Target, an EF-Tu/IF-2/RF-3 family GTPase from Gammaproteobacteria: IPEPERAIDKPFLMPVEDVFSISGRGTVVTGRIERGVIKVGDEIEIVGIRPVQKTTVTGVEMFRKLLDQGQAGDNAGLLLRGTKLD

Starting antibody Fv, with heavy (H:) and light (L:) chains each numbered sequentially: VH: QVQLQETGGGLVQPGGSMKISCVTSGFLFKNLTSSWVRQSPGKGLEWVAEILIKLNGYTTYYAPSVKGRFTVSRDDSQNMVYLQMNNLRAEDTGIYYCAQYPLFSRGMEYWGQGTTVTVSS VL: DIVLTQTPLTLPVSPGQRATISCRASQSLLYNGYNSLNWYQQKPGQPPKLLVHAASNLESGVPARFSGSGSGTDFTLTIHPVEPEDFATYYCQQSRDYPWTFGGGTKLEIK

Computed backbone of the complex, before any changes:
Amino acid sequence: IPEPERAIDKPFLMPVEDVFSISGRGTVVTGRIERGVIKVGDEIEIVGIRPVQKTTVTGVEMFRKLLDQGQAGDNAGLLLRGTKLD
Amino acid sequence: QVQLQETGGGLVQPGGSMKISCVTSGFLFKNLTSSWVRQSPGKGLEWVAEILIKLNGYTTYYAPSVKGRFTVSRDDSQNMVYLQMNNLRAEDTGIYYCAQYPLFSRGMEYWGQGTTVTVSS
Amino acid sequence: DIVLTQTPLTLPVSPGQRATISCRASQSLLYNGYNSLNWYQQKPGQPPKLLVHAASNLESGVPARFSGSGSGTDFTLTIHPVEPEDFATYYCQQSRDYPWTFGGGTKLEIK
């Protein structure tokens, strides 16, 4: 019986639950990471009803802890470089 | 333009209860962790309790000096944070500040003017 | 609990001079490459104001005469040159482990 593919082994995906900006720091997106792993320094694509944008993750936070990565199953905040999300 | 205002302080006898509130202006509130910090007249600052945001399941934390007696809660629809204080003691006397900060902040960025709680034996 | 010890308790200085305030932690405040130590200024009748986060990062709008330094267990807030509006009480605070704790404060006074 083949082993099922684990969610952390798939490409990163986090549905965005909220978006806000912190003056002097950038844009924060929050949500539950559904698939994959995200690391500080990774480039991601922002997809939706707007044209796709690329940006760099400059921070990951869970439960008031600054981390260098997050993975599937985590509720996380991601700090994004210079991106405005409407 | 986050602005905070505490209300509900006053005089209470030892063993009594009191609920204080903090209202926050603006829509950013739902993404701000909220702490209560108290200060005795002539003394320094003491962190009391905090409540995390929805992303963190509204998890609460308490200083040992108040755990079991105080309960922090929030209502994101009304931009309110509450501190229910039970079995109050003289050492709980002080100015109670509401202090808030967003994700990725390491310090408390927004502070109210405070509300005074006096527990007099 | 992590205890923060500030020295001195009272620091008399004249405007134009350098003020140096020390904060020592009972345990390392280093977490994942970050020093979880903040500095606040408080003037009478006012709430605290965040000046420095993560040991050395100035908050927006804080004058460059303020600087934070240190790592691990030993931290310093430096004000140079001291201006008349800087006379206040200064607190360090750690956000490494719950419960968050503050130092006892250092009152910067005019000499």

All structures and binding outcomes here are computed predictions, and none has been measured.

## Trial 1: H:Phe104

Changing H:Phe104 to Tyr in CDR-H3 is predicted to weaken binding greatly. The phenylalanine sits in a largely nonpolar target pocket that includes Val28, Val60, Leu66, Gly77 and Leu79, while its backbone hydrogen-bonds to target Arg25 and Glu61. The variant cannot be placed reliably, but the pocket may lack room or a partner for the added hydroxyl. The starting design remains the baseline.

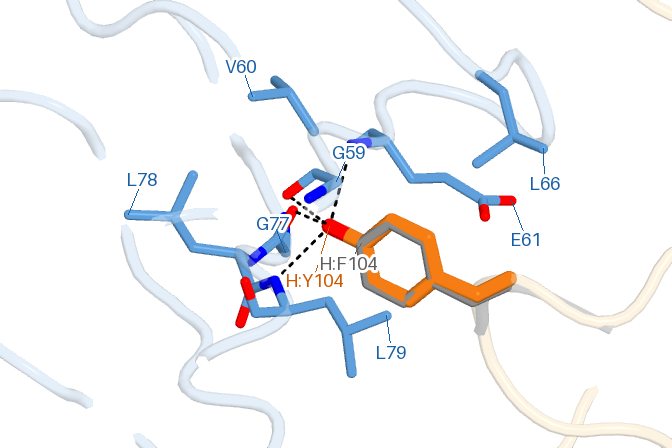
H:Phe104 to Tyr, with the old side chain in gray, the new one in orange, and target residues including Val60, Leu66 and Leu79 in blue. Dashes in these pictures mark polar contacts in a single prediction; the discussion ignores those that don't recur across predictions.

## Trial 2: H:Ser105

H:Ser105 to Glu, also in CDR-H3, leaves predicted affinity about the same. Glutamate keeps the backbone hydrogen bond to target Arg64, reaches target Ile22 and forms a salt bridge with target Arg25. However, L:His53 loses its hydrogen bond to Arg25, so gain and loss may cancel. The change is not kept.

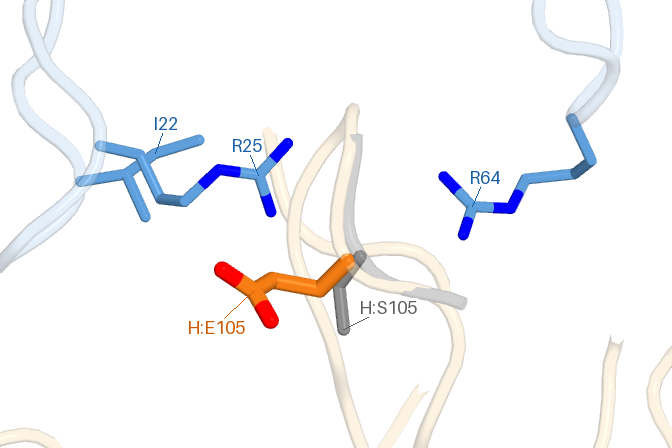
H:Ser105 to Glu, with target Ile22, Arg25 and Arg64.

## Trial 3: H:Leu55

With H:Leu55 to Arg in CDR-H2, the design ranks lower than the baseline. Leucine lies against the target's strand residues Thr30, Gly31, Asn75 and Ala76. The arginine variant has no dependable modelled pose, though a long, charged side chain plausibly suits this uncharged patch poorly. Leucine stays.

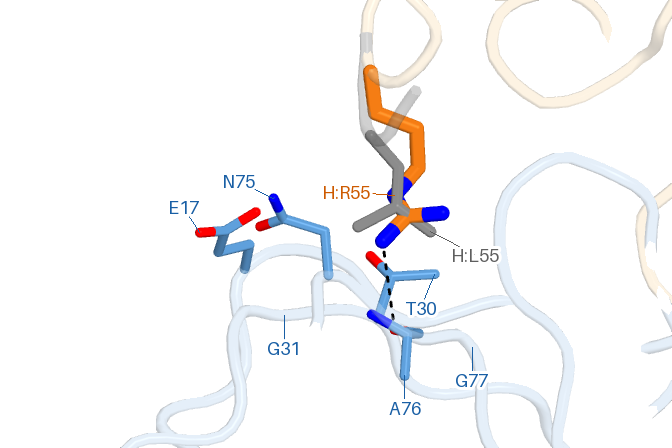
H:Leu55 to Arg, with target Glu17, Thr30, Gly31, Asn75 and Ala76.

## Trial 4: H:Tyr101

Changing H:Tyr101 to Asn in CDR-H3 makes no clear difference to the ranking. A hydrogen bond replaces the ring's contact with target Arg64, which also gains a contact with H:Thr33 and a salt bridge with H:Glu50. These may only make up for the lost aromatic surface, and the baseline keeps tyrosine.

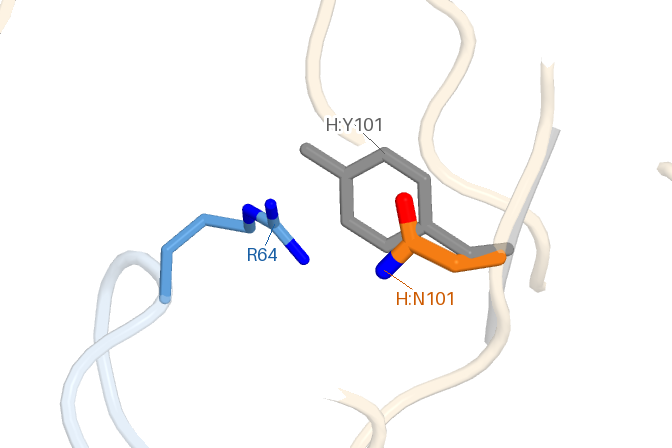
H:Tyr101 to Asn beside target Arg64.

## Trial 5: H:Leu55

Predicted affinity decreases with H:Leu55 to Pro. Of the target patch that leucine covers, proline reaches only Thr30. New contacts from H:Leu52 to target Phe63 and from H:Leu103 to target Val28 apparently do not compensate for the shorter reach. The change is dropped.

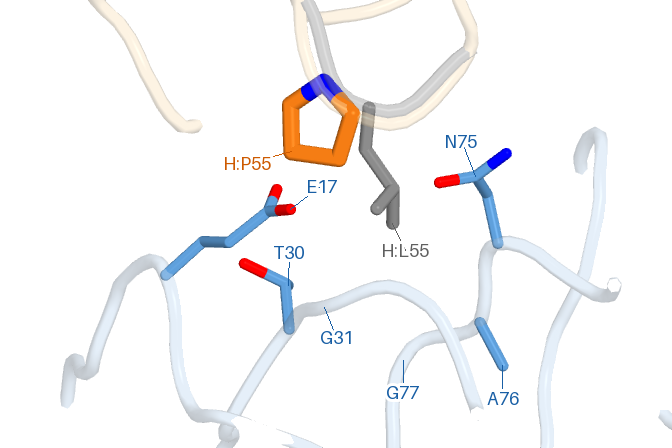
H:Leu55 to Pro, shown with target Thr30, Gly31, Asn75 and Ala76.

## Trial 6: L:Tyr98

L:Tyr98 to Glu in CDR-L3 is predicted to strengthen binding greatly. Tyrosine only grazes target Arg64, whereas glutamate lies against it and forms a salt bridge. H:Glu50 also pairs with that arginine, and H:Leu52 gains contact with target Phe63. Offering the positive side chain acidic partners from both chains probably explains the gain. This design becomes the baseline.

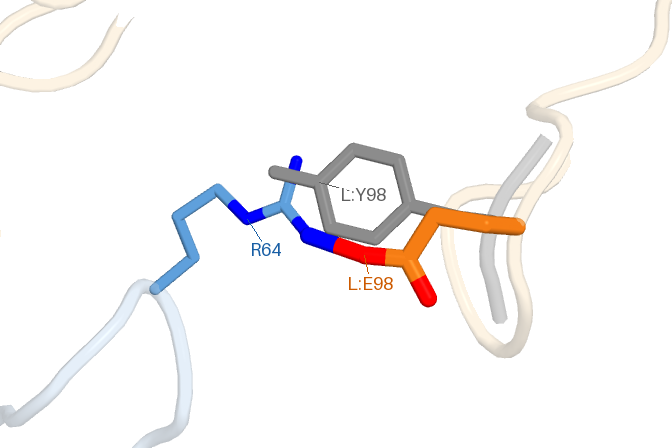
L:Tyr98 to Glu beside target Arg64.

## Trial 7: L:Glu98

Changing L:Glu98 to Ile is expected to give a weaker binder. Isoleucine loses the salt bridge with target Arg64 and makes no lasting contact of its own. This supports the idea that the position needs negative charge more than nonpolar bulk. Glutamate stays.

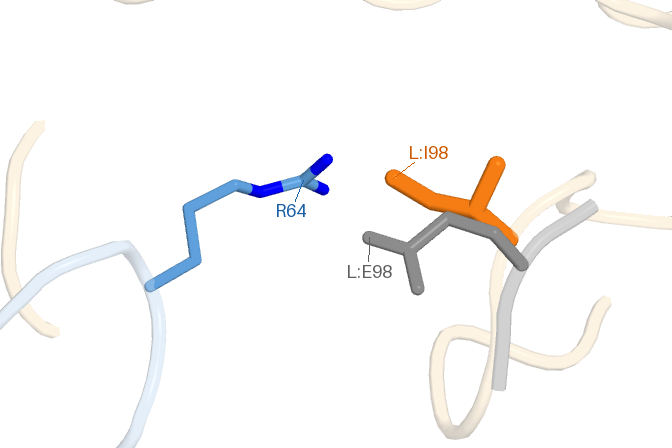
L:Glu98 to Ile, with target Arg64.

## Trial 8: L:Asn32

L:Asn32 to Asp in CDR-L1 ranks lower than the baseline. Asparagine hydrogen-bonds to the backbone of target Leu66, a residue that aspartate hardly reaches. The side chains are similar in size, but aspartate lacks the amide's hydrogen-bond donor, which is the likely cause. Asparagine is retained.

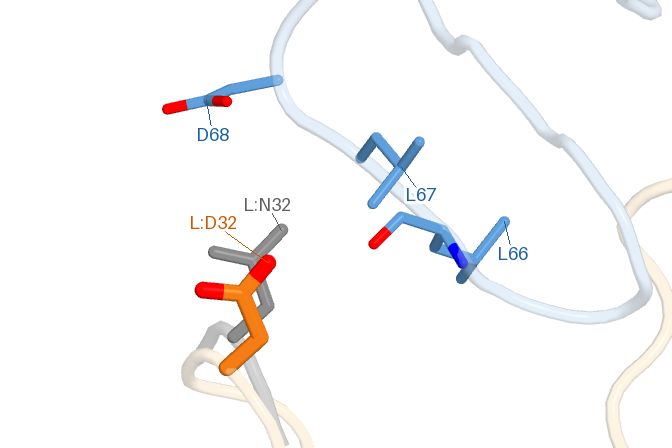
L:Asn32 to Asp, with target Leu66, Leu67 and Asp68.

## Trial 9: L:Tyr31

Changing L:Tyr31 to Ala in CDR-L1 is predicted to weaken binding. Tyrosine rests against target Lys65, while alanine has no stable contact with the target. An aromatic ring can cover the hydrocarbon stretch of a lysine, and a methyl group is probably too short to do so. The baseline stands.

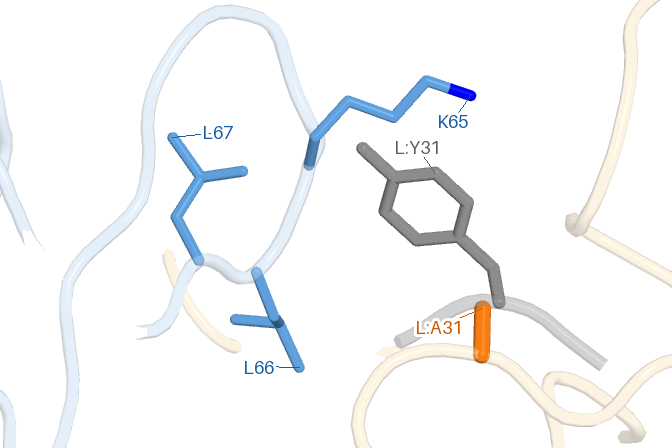
L:Tyr31 to Ala, with target Lys65, Leu66 and Leu67.

## Trial 10: H:Leu55

With H:Leu55 to Lys, predicted affinity decreases sharply. Lysine still touches target Thr30 and adds a salt bridge with target Glu17, but leaves Gly31, Asn75 and Ala76 of the target. H:Asn31 also loses its hydrogen bond to target Asp18. Together with the arginine and proline results, this suggests that leucine's fit across the patch is worth more than a new charge pair. Leucine stays.

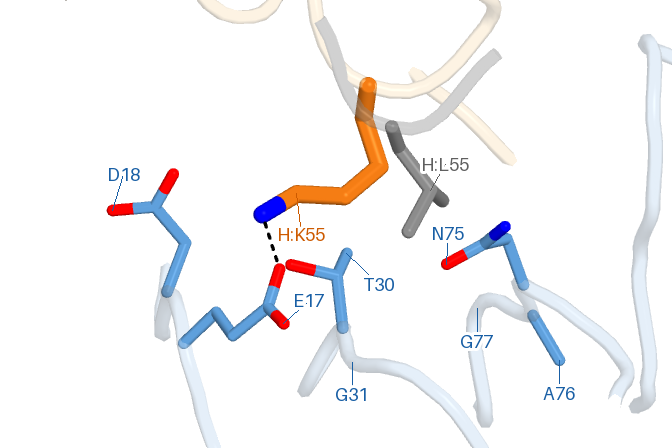
H:Leu55 to Lys, with target Glu17, Asp18, Thr30, Gly31, Asn75 and Ala76.

## Trial 11: H:Leu28

H:Leu28 to Phe in CDR-H1 ranks about level with the baseline. Leucine touches target Phe20, whereas the new ring finds no consistent partner. Since losing the contact has no clear cost, it probably contributes little. The change is not carried forward.

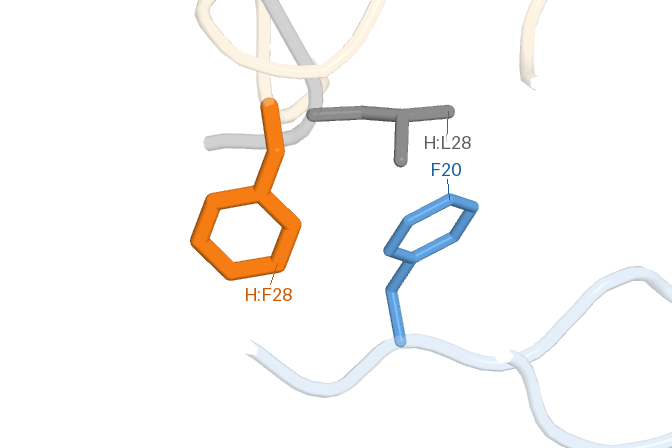
H:Leu28 to Phe, with target Phe20.

## Trial 12: L:Ser36

Predicted affinity increases with L:Ser36 to Tyr in CDR-L1. Serine makes no persistent target contact, but tyrosine lies against target Lys65 and hydrogen-bonds to the backbone of target Leu66. Elsewhere, H:Glu50 fits less closely against target Arg64, and L:Arg96 no longer holds its positive charge near target Lys65. The longer reach likely helps, perhaps along with reduced repulsion. The baseline takes this change.

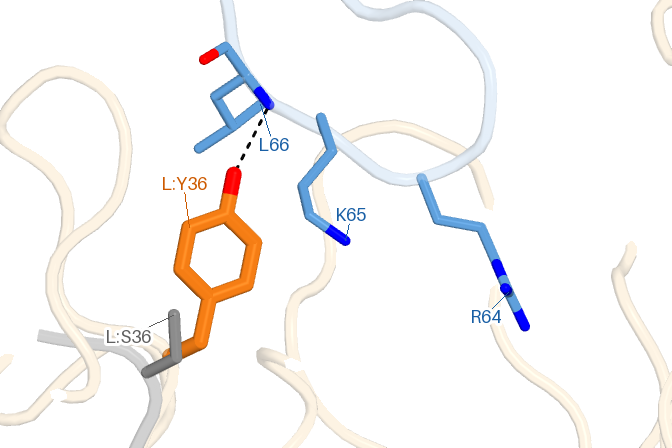
L:Ser36 to Tyr, with target Arg64, Lys65 and Leu66.

## Trial 13: H:Ser105

The design with H:Ser105 to Phe is expected to be a much weaker binder. In this baseline serine just brushes target Arg25, and phenylalanine makes similarly faint contact with target Glu61. The larger shift is in neighbouring H:Arg106, which loses its hold on target Glu61, Arg64 and Leu66 and ends up beside the target's like-charged Arg25. The bulky ring seems to rearrange the loop, so serine stays.

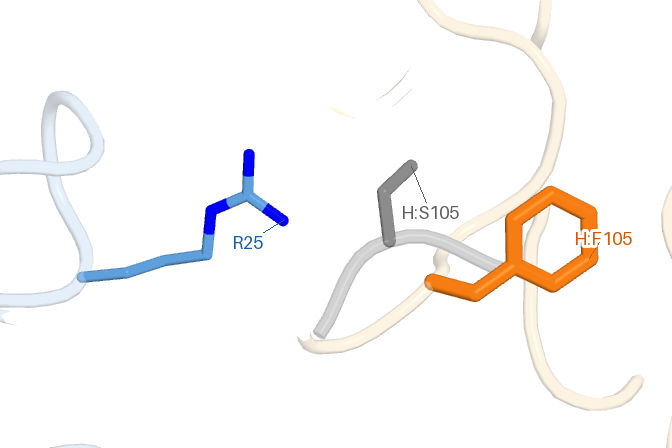
H:Ser105 to Phe, with target Arg25.

## Trial 14: L:His53

L:His53 to Asp, a framework change, is predicted to strengthen binding. Histidine's hydrogen bond to target Arg25 becomes a salt bridge. A full negative charge probably complements the arginine better than a mostly neutral ring does. This variant becomes the baseline.

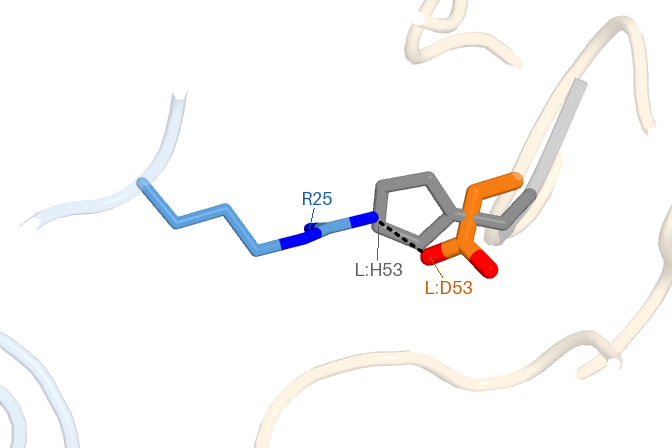
L:His53 to Asp beside target Arg25.

## Trial 15: L:Tyr34

Predicted affinity is essentially unchanged by L:Tyr34 to Ile in CDR-L1. Both side chains rest against target Leu66, suggesting that nonpolar surface suffices here, whether aromatic or aliphatic. The baseline keeps tyrosine.

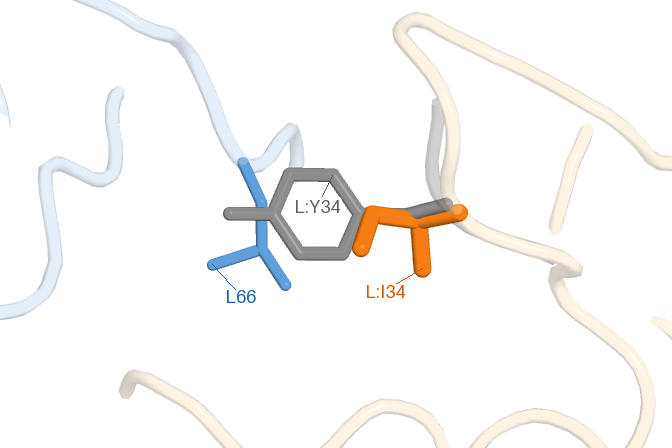
L:Tyr34 to Ile beside target Leu66.

## Trial 16: H:Arg106

Changing H:Arg106 to Tyr in CDR-H3 gives a lower-ranking design. Tyrosine preserves the contact with target Leu66 but loses the salt bridge with target Glu61 and the hydrogen bond to the backbone of target Arg64. A new backbone hydrogen bond from L:Ser95 to target Lys65 appears insufficient to replace them. Arginine is retained.

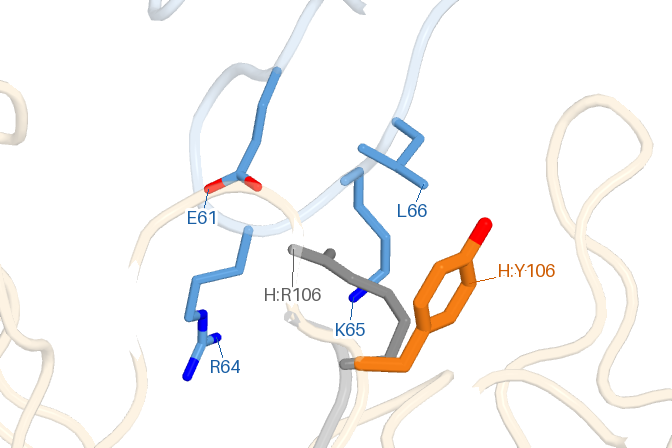
H:Arg106 to Tyr, with target Glu61, Arg64, Lys65 and Leu66.

## The final design

The best design combines L:Tyr98 to Glu, L:Ser36 to Tyr and L:His53 to Asp, with the heavy chain unchanged. It ranks far higher than the start, and its interface is modelled with confidence.

Final sequence: VH: QVQLQETGGGLVQPGGSMKISCVTSGFLFKNLTSSWVRQSPGKGLEWVAEILIKLNGYTTYYAPSVKGRFTVSRDDSQNMVYLQMNNLRAEDTGIYYCAQYPLFSRGMEYWGQGTTVTVSS VL: DIVLTQTPLTLPVSPGQRATISCRASQSLLYNGYNYLNWYQQKPGQPPKLLVDAASNLESGVPARFSGSGSGTDFTLTIHPVEPEDFATYYCQQSRDEPWTFGGGTKLEIK

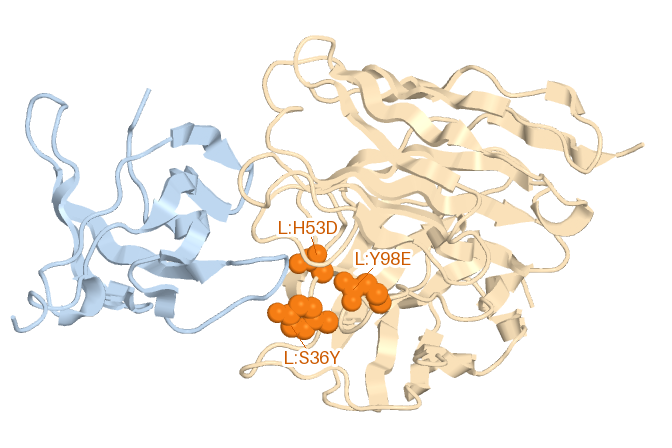
The whole final complex, with the target in pale blue, the binder in pale orange and the side chains that differ from the start as orange spheres.

## What this target wants from a binder

The predictions favor acidic partners for the target's arginines: L:Glu98 alongside H:Glu50 at Arg64, and L:Asp53 alongside L:Glu59 at Arg25. Target Glu61 is matched by the positive H:Arg106. Placement matters, since the salt bridges from H:Glu105 and H:Lys55 come with losses elsewhere and bring no predicted gain.

They also favor closely fitting nonpolar side chains, with H:Phe104 in the pocket around target Val28 and Leu79, and H:Leu55 across target Thr30, Gly31, Asn75 and Ala76. Along the target's Lys65 and Leu66, the preferred residues are the aromatic L:Tyr31 and L:Tyr36, with L:Tyr36 and L:Asn32 hydrogen-bonding to the backbone. H:Leu28, H:Tyr101 and L:Tyr34 each tolerate the one replacement tried.

The modelled results argue against a hydroxyl on H:Phe104, positive charge or proline at H:Leu55, and a bulky ring at H:Ser105. They also discourage trimming L:Tyr31, making L:Asn32 acidic, or removing the charge from L:Glu98 or H:Arg106.